# Shaping a minibinder for a Paracoccus DUF1127 protein

Our target was a DUF1127 domain-containing protein from Paracoccus, or possibly one domain of it.

Here is its sequence: MTLTATNIERRNDNGLVAKLIGSINAYILGRRVAKRTTEELNALRDRDLADLGISRLDIARLAAEARKAAVAKHLAA

The site was mostly helical, with leucines and alanines set among charged side chains, and it took in some stretches of loop.

We began with this 90-residue minibinder: SEEEKERRLDRMLAKAIELAISLVERAERREDDPEAAADYRAIRDELREILELEGEARIEALKRHFKKPPRPEVYFLFYVIFKNAFKKAQ

Modelled complex:
Amino acid sequence: MTLTATNIERRNDNGLVAKLIGSINAYILGRRVAKRTTEELNALRDRDLADLGISRLDIARLAAEARKAAVAKHLAA
Amino acid sequence: SEEEKERRLDRMLAKAIELAISLVERAERREDDPEAAADYRAIRDELREILELEGEARIEALKRHFKKPPRPEVYFLFYVIFKNAFKKAQ
């Protein structure tokens, strides 16, 4: 009886913990992706950005889009 | 014209691929794990092959490339650059 109740609580806790860990990992990945995207795009010369059809004003939006895509793909895995 | 839009998209994609190759080469040089370094080299080689293509052949090769599971962080940077180029061409 006691062991059975403990096993149920562990299963529920493990499922909840796994979900929380997955969310934390997705957040960490998203932050790294956004940081890397911002750094790489900002390092480009104005001519390189123009060739890509990108304004420096777009960089924050593009980094957010990259973060969103990374989070979404991570959670679907 | 549609021809001009297609040429503009093709130029934007070529530039995006060149950037992706540069990023992957830098990532490979920093990589200590031989398996991860080999993955970066394979991505570089595939992107180089795609760069040699033009027009619809290049687009189809890029679609095949993006169907693979993401391996390095640079995939998401390249994904948004590619997506932005397609928006601009429309």
């Amino acid at each position: 009886m006691t062991l059975t109740a403990t096993n149920i609580e562990r299963r529920n806790d493990n499922g909840l913990v796994a979900k929380l860990i997955g969310s934390i990992n997705a957040y960490i990945l998203g932050r790294r992706v956004a940081k890397r995207t911002t750094e790489e795009l900002n390092a480009l010369r104005d001519r390189d950005l123009a060739d890509l059809g990108i304004s420096r004003l777009d960089i924050a939006r593009l980094a957010a889009e990259a973060r969103k895509a990374a989070v979404a793909k991570h959670l679907a895995a | 014209s549609e021809e001009e839009k297609e040429r503009r998209l093709d130029r934007m994609l070529a530039k995006a691929i060149e950037l992706a190759i540069s990023l992957v080469e830098r990532a490979e040089r920093r990589e200590d794990d031989p398996e991860a370094a080999a993955d970066y080299r394979a991505i570089r080689d595939e992107l180089r092959e795609i760069l040699e293509l033009e027009g619809e052949a290049r687009i189809e090769a890029l679609k095949r490339h993006f169907k693979k599971p993401p391996r390095p962080e640079v995939y998401f940077l390249f994904y948004v650059i590619f997506k932005n180029a397609f928006k601009k061409a429309q």

The binder's first helix set K15 against target D48 and D51, and R26 against target E40. Its fourth helix ran from E73, paired with target R32, to N84 at the backbone of target G53.

Every structure and every shift in binding came from computation, with nothing measured. Each trial started from the best design so far and was compared with it.

## Trial 1

The first trial changed E to A at position 73, L to S at position 77 and Y to I at position 79, and scored below the starting design. The old residues had paired with target R32, nestled against target T37, E40 and L41, and covered target A69, respectively. The variant could not be placed reliably, so lost charge pairing and hydrophobic contact are only likely explanations.

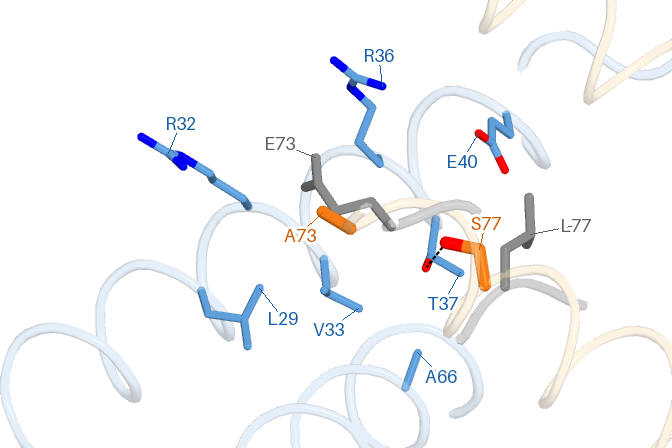
The edits at positions 73 and 77, old side chains gray and new ones orange, with target residues including R32, T37 and E40 in blue. These views use one predicted model apiece and draw its polar contacts as dashes; the text follows the consensus of the predictions, so the two can differ.

## Trial 2

Next came L to W at position 19, R to I at position 26 and R to V at position 30, which together scored below the start. Again no dependable pose emerged. Tryptophan may have been too bulky where leucine had met target L44, and isoleucine could not reproduce the salt bridge to target E40.

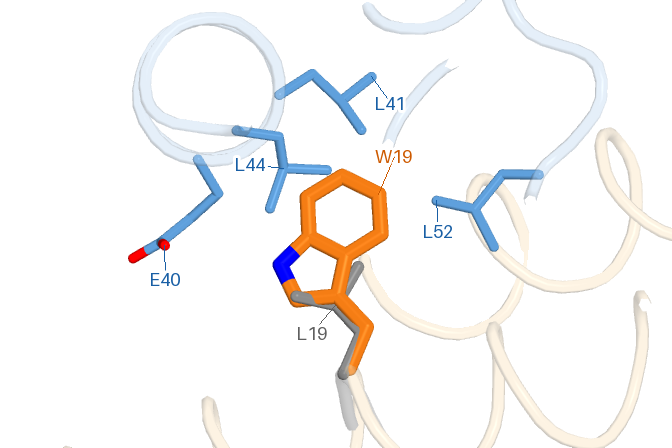
L to W at position 19, overlaid on the earlier pose, near target L41, L44 and L52.

## Trial 3

With L to V at position 19, L to M at position 23 and Y to V at position 75, the design scored about level with the start. Binder V19 added target L52 and M23 added target L44, while position 75 gave up a faint touch on target K73. The extra contacts brought no net gain, and nothing was kept.

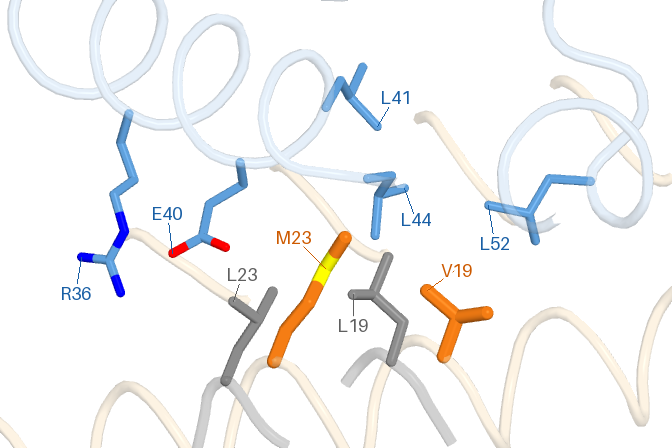
The edits at positions 19 and 23, facing target E40, L44 and L52.

## Trial 4

Now take L to V at position 19, S to G at position 22 and L to F at position 23. This set scored above the start and was carried forward. In the first helix, V19 lay against target L44 and L52, F23 spanned target E40 and L44, and G22 made no lasting contact. Trial 3 had the same valine, so the difference presumably involved the phenylalanine, the glycine or keeping binder Y75.

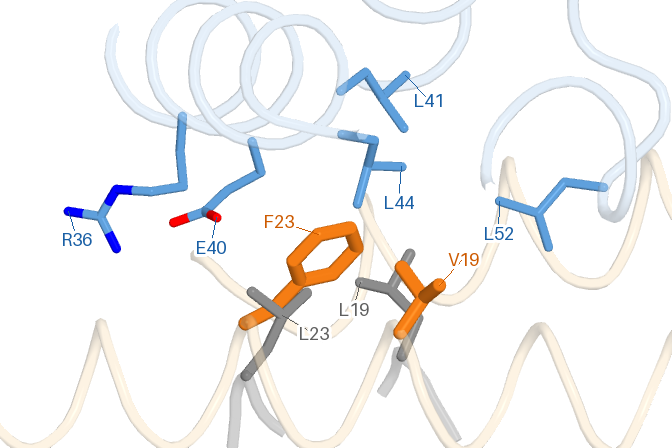
The edits at positions 19 and 23, beside target E40, L41, L44 and L52.

## Trial 5

Changing P to H at position 69, P to T at position 70 and F to A at position 76 scored above the best design so far, and all three edits stayed. Binder F76 had spread from target V33 to K73, whereas alanine met just target A66 and A70. Binder Y75 now rested on target A69 and K73, and the edited loop residues hardly engaged. Perhaps a smaller side chain let the helices settle together, though removing prolines could also have relaxed the loop.

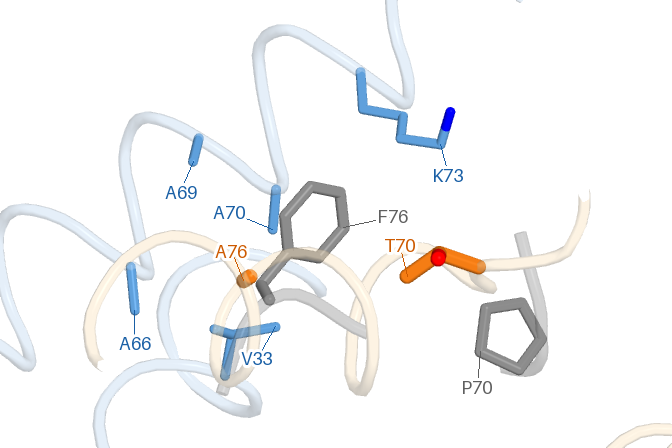
The edits at positions 70 and 76, near target A66, A70 and K73.

## Trial 6

This trial made R to Y at position 26, T to W at position 70 and P to W at position 72. It scored far below the best design so far. The binder lost its salt bridge to target E40, W70 found no stable partner, and position 72 moved from target L29 to A70. The large rings apparently offered little in return.

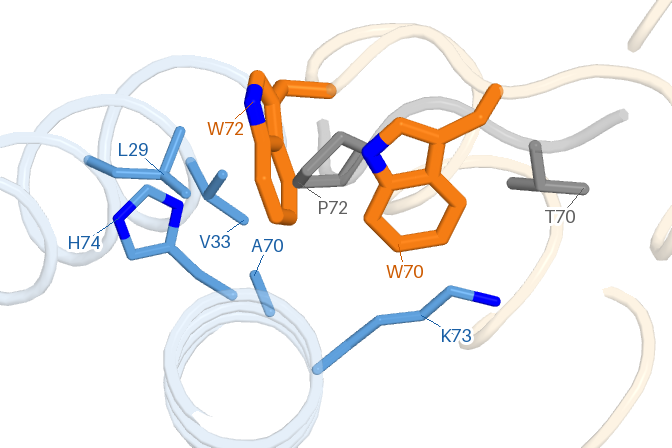
The tryptophan edits at positions 70 and 72, with target L29, A70 and K73.

## Trial 7

What about P to T at position 72 with N to Y at position 84? The pair scored far below the best design so far. Threonine kept contact with target L29. Binder N84 had hydrogen-bonded to the backbone of target L52 and G53, whereas tyrosine bonded to target R61 and E65. Bonds to flexible side chains may have been a poor substitute for holding the loop's backbone.

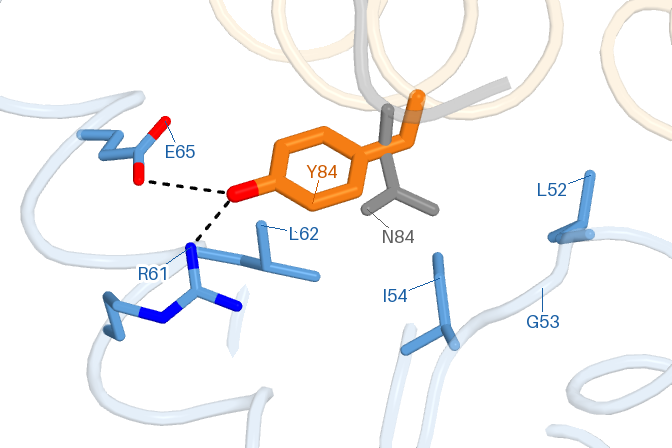
N to Y at position 84, among target L52, G53, R61 and E65.

## Trial 8

The combination of I to A at position 43, E to S at position 54 and N to H at position 84 scored below the best design so far. Histidine kept the backbone bond to target G53 and leaned on target I54 and L62, but lost the bond to target L52. The other edits lay off the interface and could have affected the binder's fold.

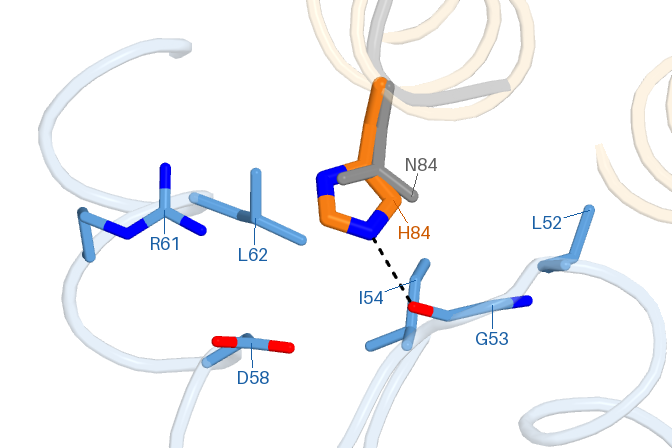
N to H at position 84, near target L52, G53, I54 and L62.

## Trial 9

Here we had A to W at position 16, E to W at position 73 and N to L at position 84, and the result scored far below the best design so far. Each new side chain found a hydrophobic partner. However, the salt bridges to target R32 and D48 vanished, along with the bonds to the loop backbone. Greasy contact seemingly could not replace those polar pairings.

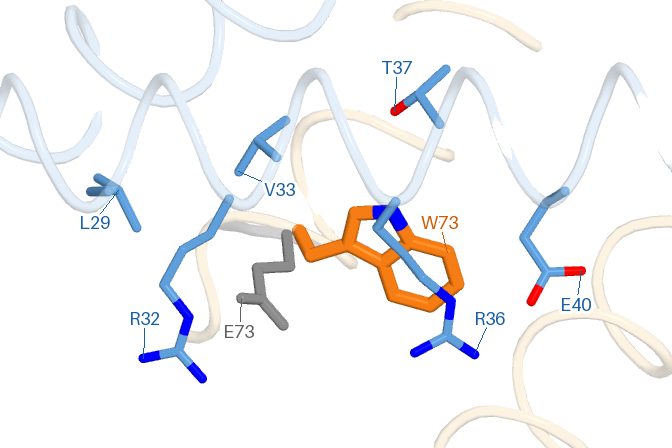
E to W at position 73, facing target R32, V33 and R36.

## Trial 10

After E to A at position 6 and A to V at position 85, the variant scored above the best design so far and replaced it. Valine grazed target L52, and binder L77 gained contact with target T37. Position 6 stayed off the interface, where alanine might have steadied the first helix. These modest shifts did not single out either edit.

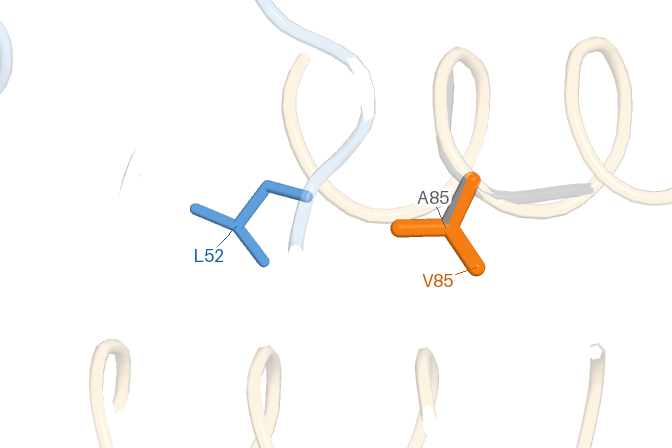
A to V at position 85, beside target L52.

## Trial 11

The edits F to L at position 23, R to M at position 30 and Y to F at position 75 scored far below the best design so far. Leucine still met target E40, but methionine let go of target R36, and F75 kept target K73 while losing A69. Notice that removing a like-charge pairing, binder R30 beside target R36, did not rescue the set.

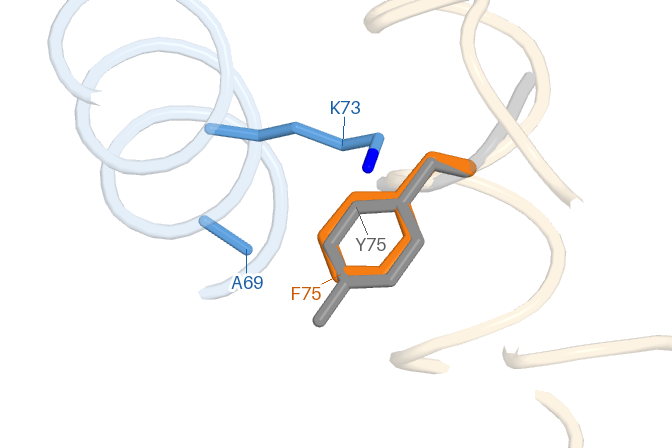
Y to F at position 75, with target A69 and K73.

## Trial 12

Then came P to D at position 72, E to I at position 73 and K to E at position 83, scoring far below the best design so far. Aspartate formed a salt bridge with target K73 but lost proline's contacts with target A70 and H74. Isoleucine gave up the bridge to target R32, and E83 sat near target E65, where repulsion probably added to the cost.

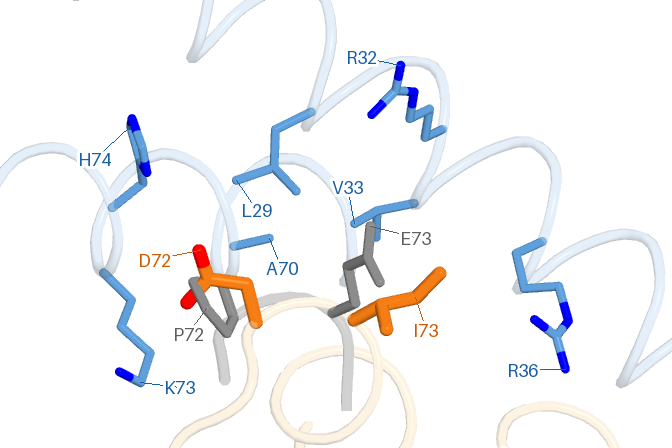
The edits at positions 72 and 73, among target L29, R32, K73 and H74.

## Trial 13

A single edit, F to L at position 78, scored above the best design so far and was retained. Neither side chain contacted the target consistently, yet binder R30 gained a salt bridge to target E40, and binder L77 came against that same glutamate. The effect was presumably indirect, perhaps through repacking between the binder's helices.

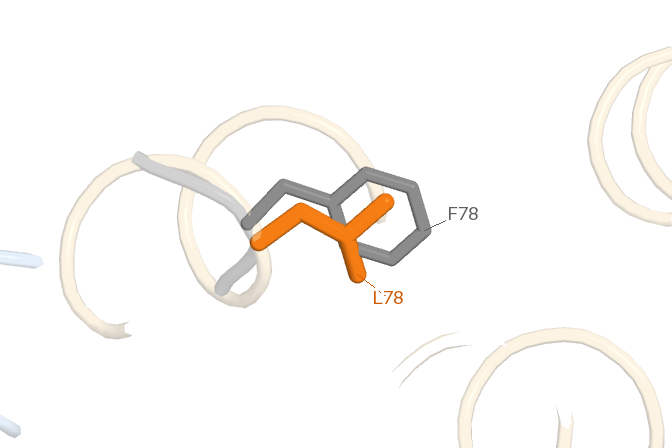
F to L at position 78, with no target residue near enough to draw.

## Trial 14

Pairing V to S at position 24 with N to H at position 84 scored far below the best design so far. Histidine again held the backbone of target G53 without that of L52, and binder V19 and P72 lost contacts too. Position 24 was off the interface, so serine may have disturbed the binder's own packing.

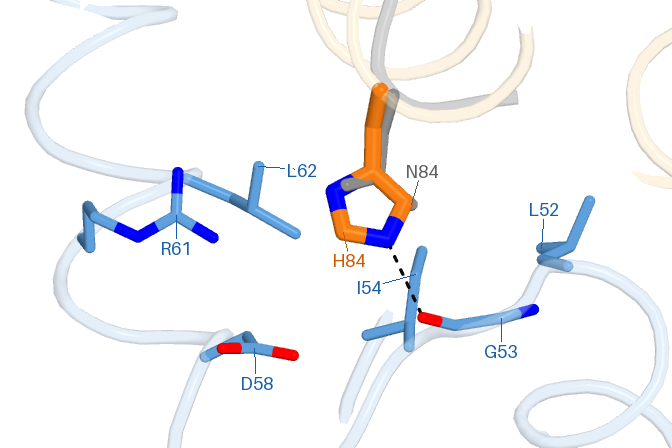
N to H at position 84, beside target L52, G53 and I54.

## Trial 15

On its own, Y to I at position 75 scored below the best design so far. Tyrosine had lain against target K73. Isoleucine lost that contact, and the backbone hydrogen bond from binder H69 to that lysine also disappeared. Valine may have been tolerated in trial 3 because the tyrosine was then scarcely engaged.

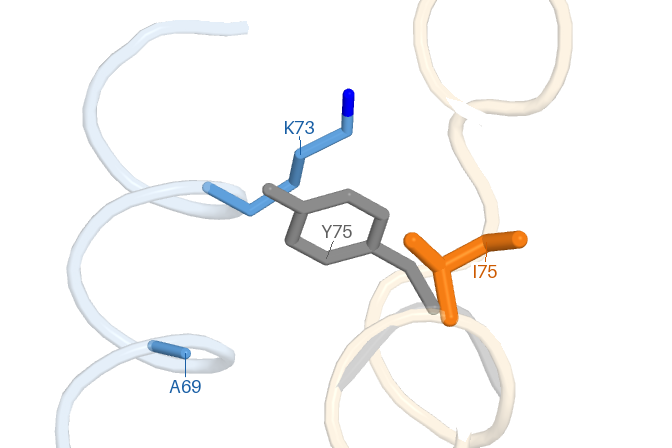
Y to I at position 75, near target A69 and K73.

## Trial 16

Consider K to E at position 15, E to Q at position 73 and V to L at position 80. Together they scored far below the best design so far, with no trustworthy pose. Judging from the old contacts, glutamate probably repelled target D48 and D51, glutamine lacked the charge for target R32, and leucine may have crowded target E65 and A66.

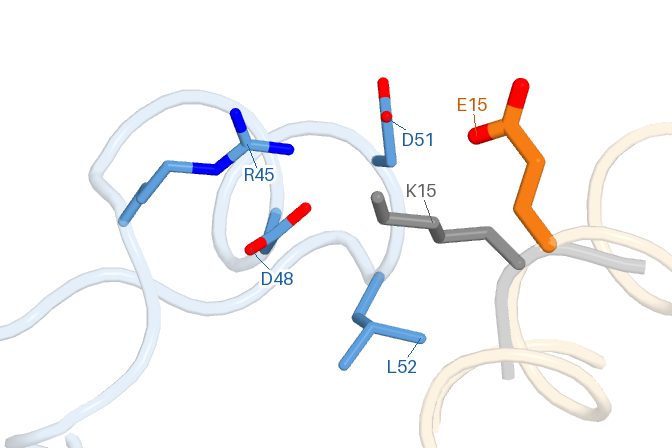
K to E at position 15, with target R45, D48, D51 and L52.

## Trial 17

A variant carrying V to T at position 19, F to W at position 23 and R to N at position 26 scored far below the best design so far. Threonine brought a hydroxyl to target L44 and L52, tryptophan traded target L44 for L41, and asparagine only brushed target E40. A poorer match to the leucine patch could have contributed.

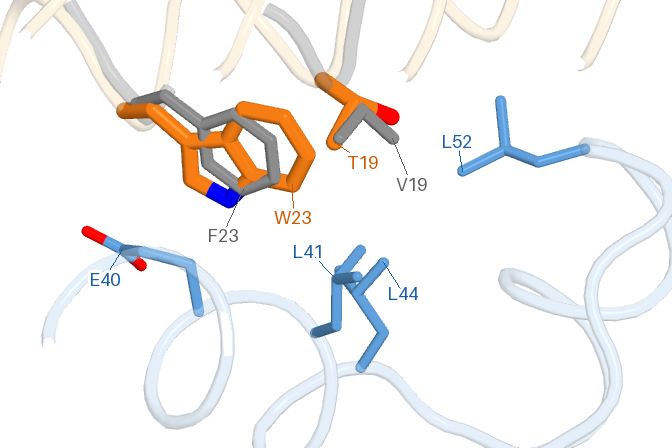
The edits at positions 19 and 23, against target E40, L41, L44 and L52.

## Trial 18

With H to Y at position 69 and Y to P at position 75, the design scored far below the best design so far. The backbone bond from position 69 to target K73 survived, but position 75 lost its contact with that lysine. Proline lacks the amide hydrogen a helix uses, so it may also have distorted the fourth helix.

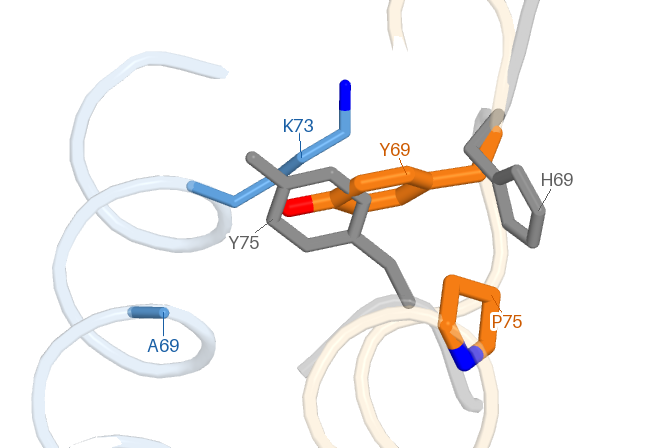
The edits at positions 69 and 75, beside target A69 and K73.

## Trial 19

Changing R to E at position 26, I to V at position 81 and K to R at position 83 scored roughly even with the best design so far, which stayed in place. Binder positions 26 and 30 lost their salt bridges to target E40, and position 81 switched from target L41 to L52. A new bridge from binder R83 to target E65 may have compensated.

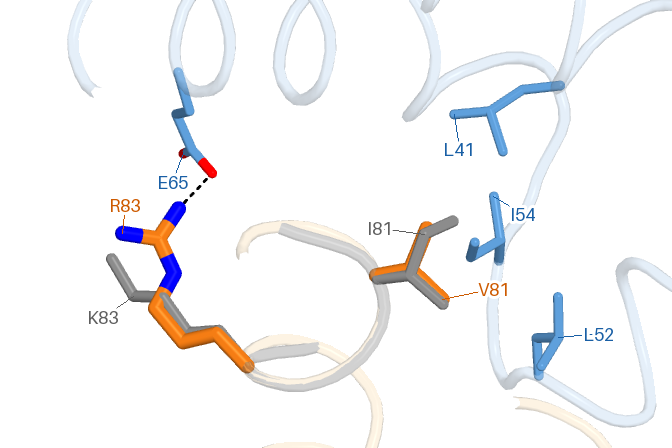
The edits at positions 81 and 83, near target L41, L52 and E65.

## What the predictions favored

The overall best came from trial 13, included the edits of trials 4, 5 and 10, and scored far above the start.

Here is its sequence: SEEEKARRLDRMLAKAIEVAIGFVERAERREDDPEAAADYRAIRDELREILELEGEARIEALKRHFKKHTRPEVYALLYVIFKNVFKKAQ

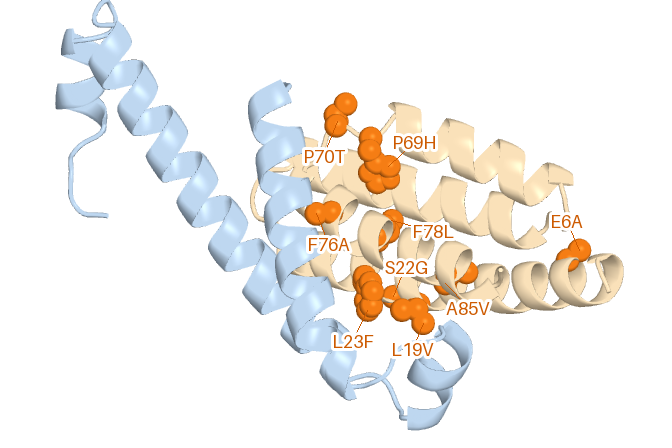
The final complex, target pale blue and binder pale orange, with side chains that differ from the start as orange spheres.

So what did this target want? Along the binder's first helix, the predictions favored lysine at position 15 for target D48, and hydrophobic V19 and F23 around target L44. Arginines at positions 26 and 30 paired with target E40, although that pairing appeared replaceable.

Along the fourth helix, they favored proline at position 72, an acid at 73 for target R32, tyrosine at 75 against target K73, and compact A76 and V80 over the target's alanine-rich helix. Binder L77 and I81 supplied hydrophobic contact near target T37 and L41. Asparagine at 84 held the target's loop backbone, and every variant replacing it scored lower, though always alongside other edits.

Most of these preferences were inferred from grouped edits. With that caution, the predictions argued against acids facing target D48 or E65, proline at binder position 75, and trading well-placed polar contacts for hydrophobic bulk.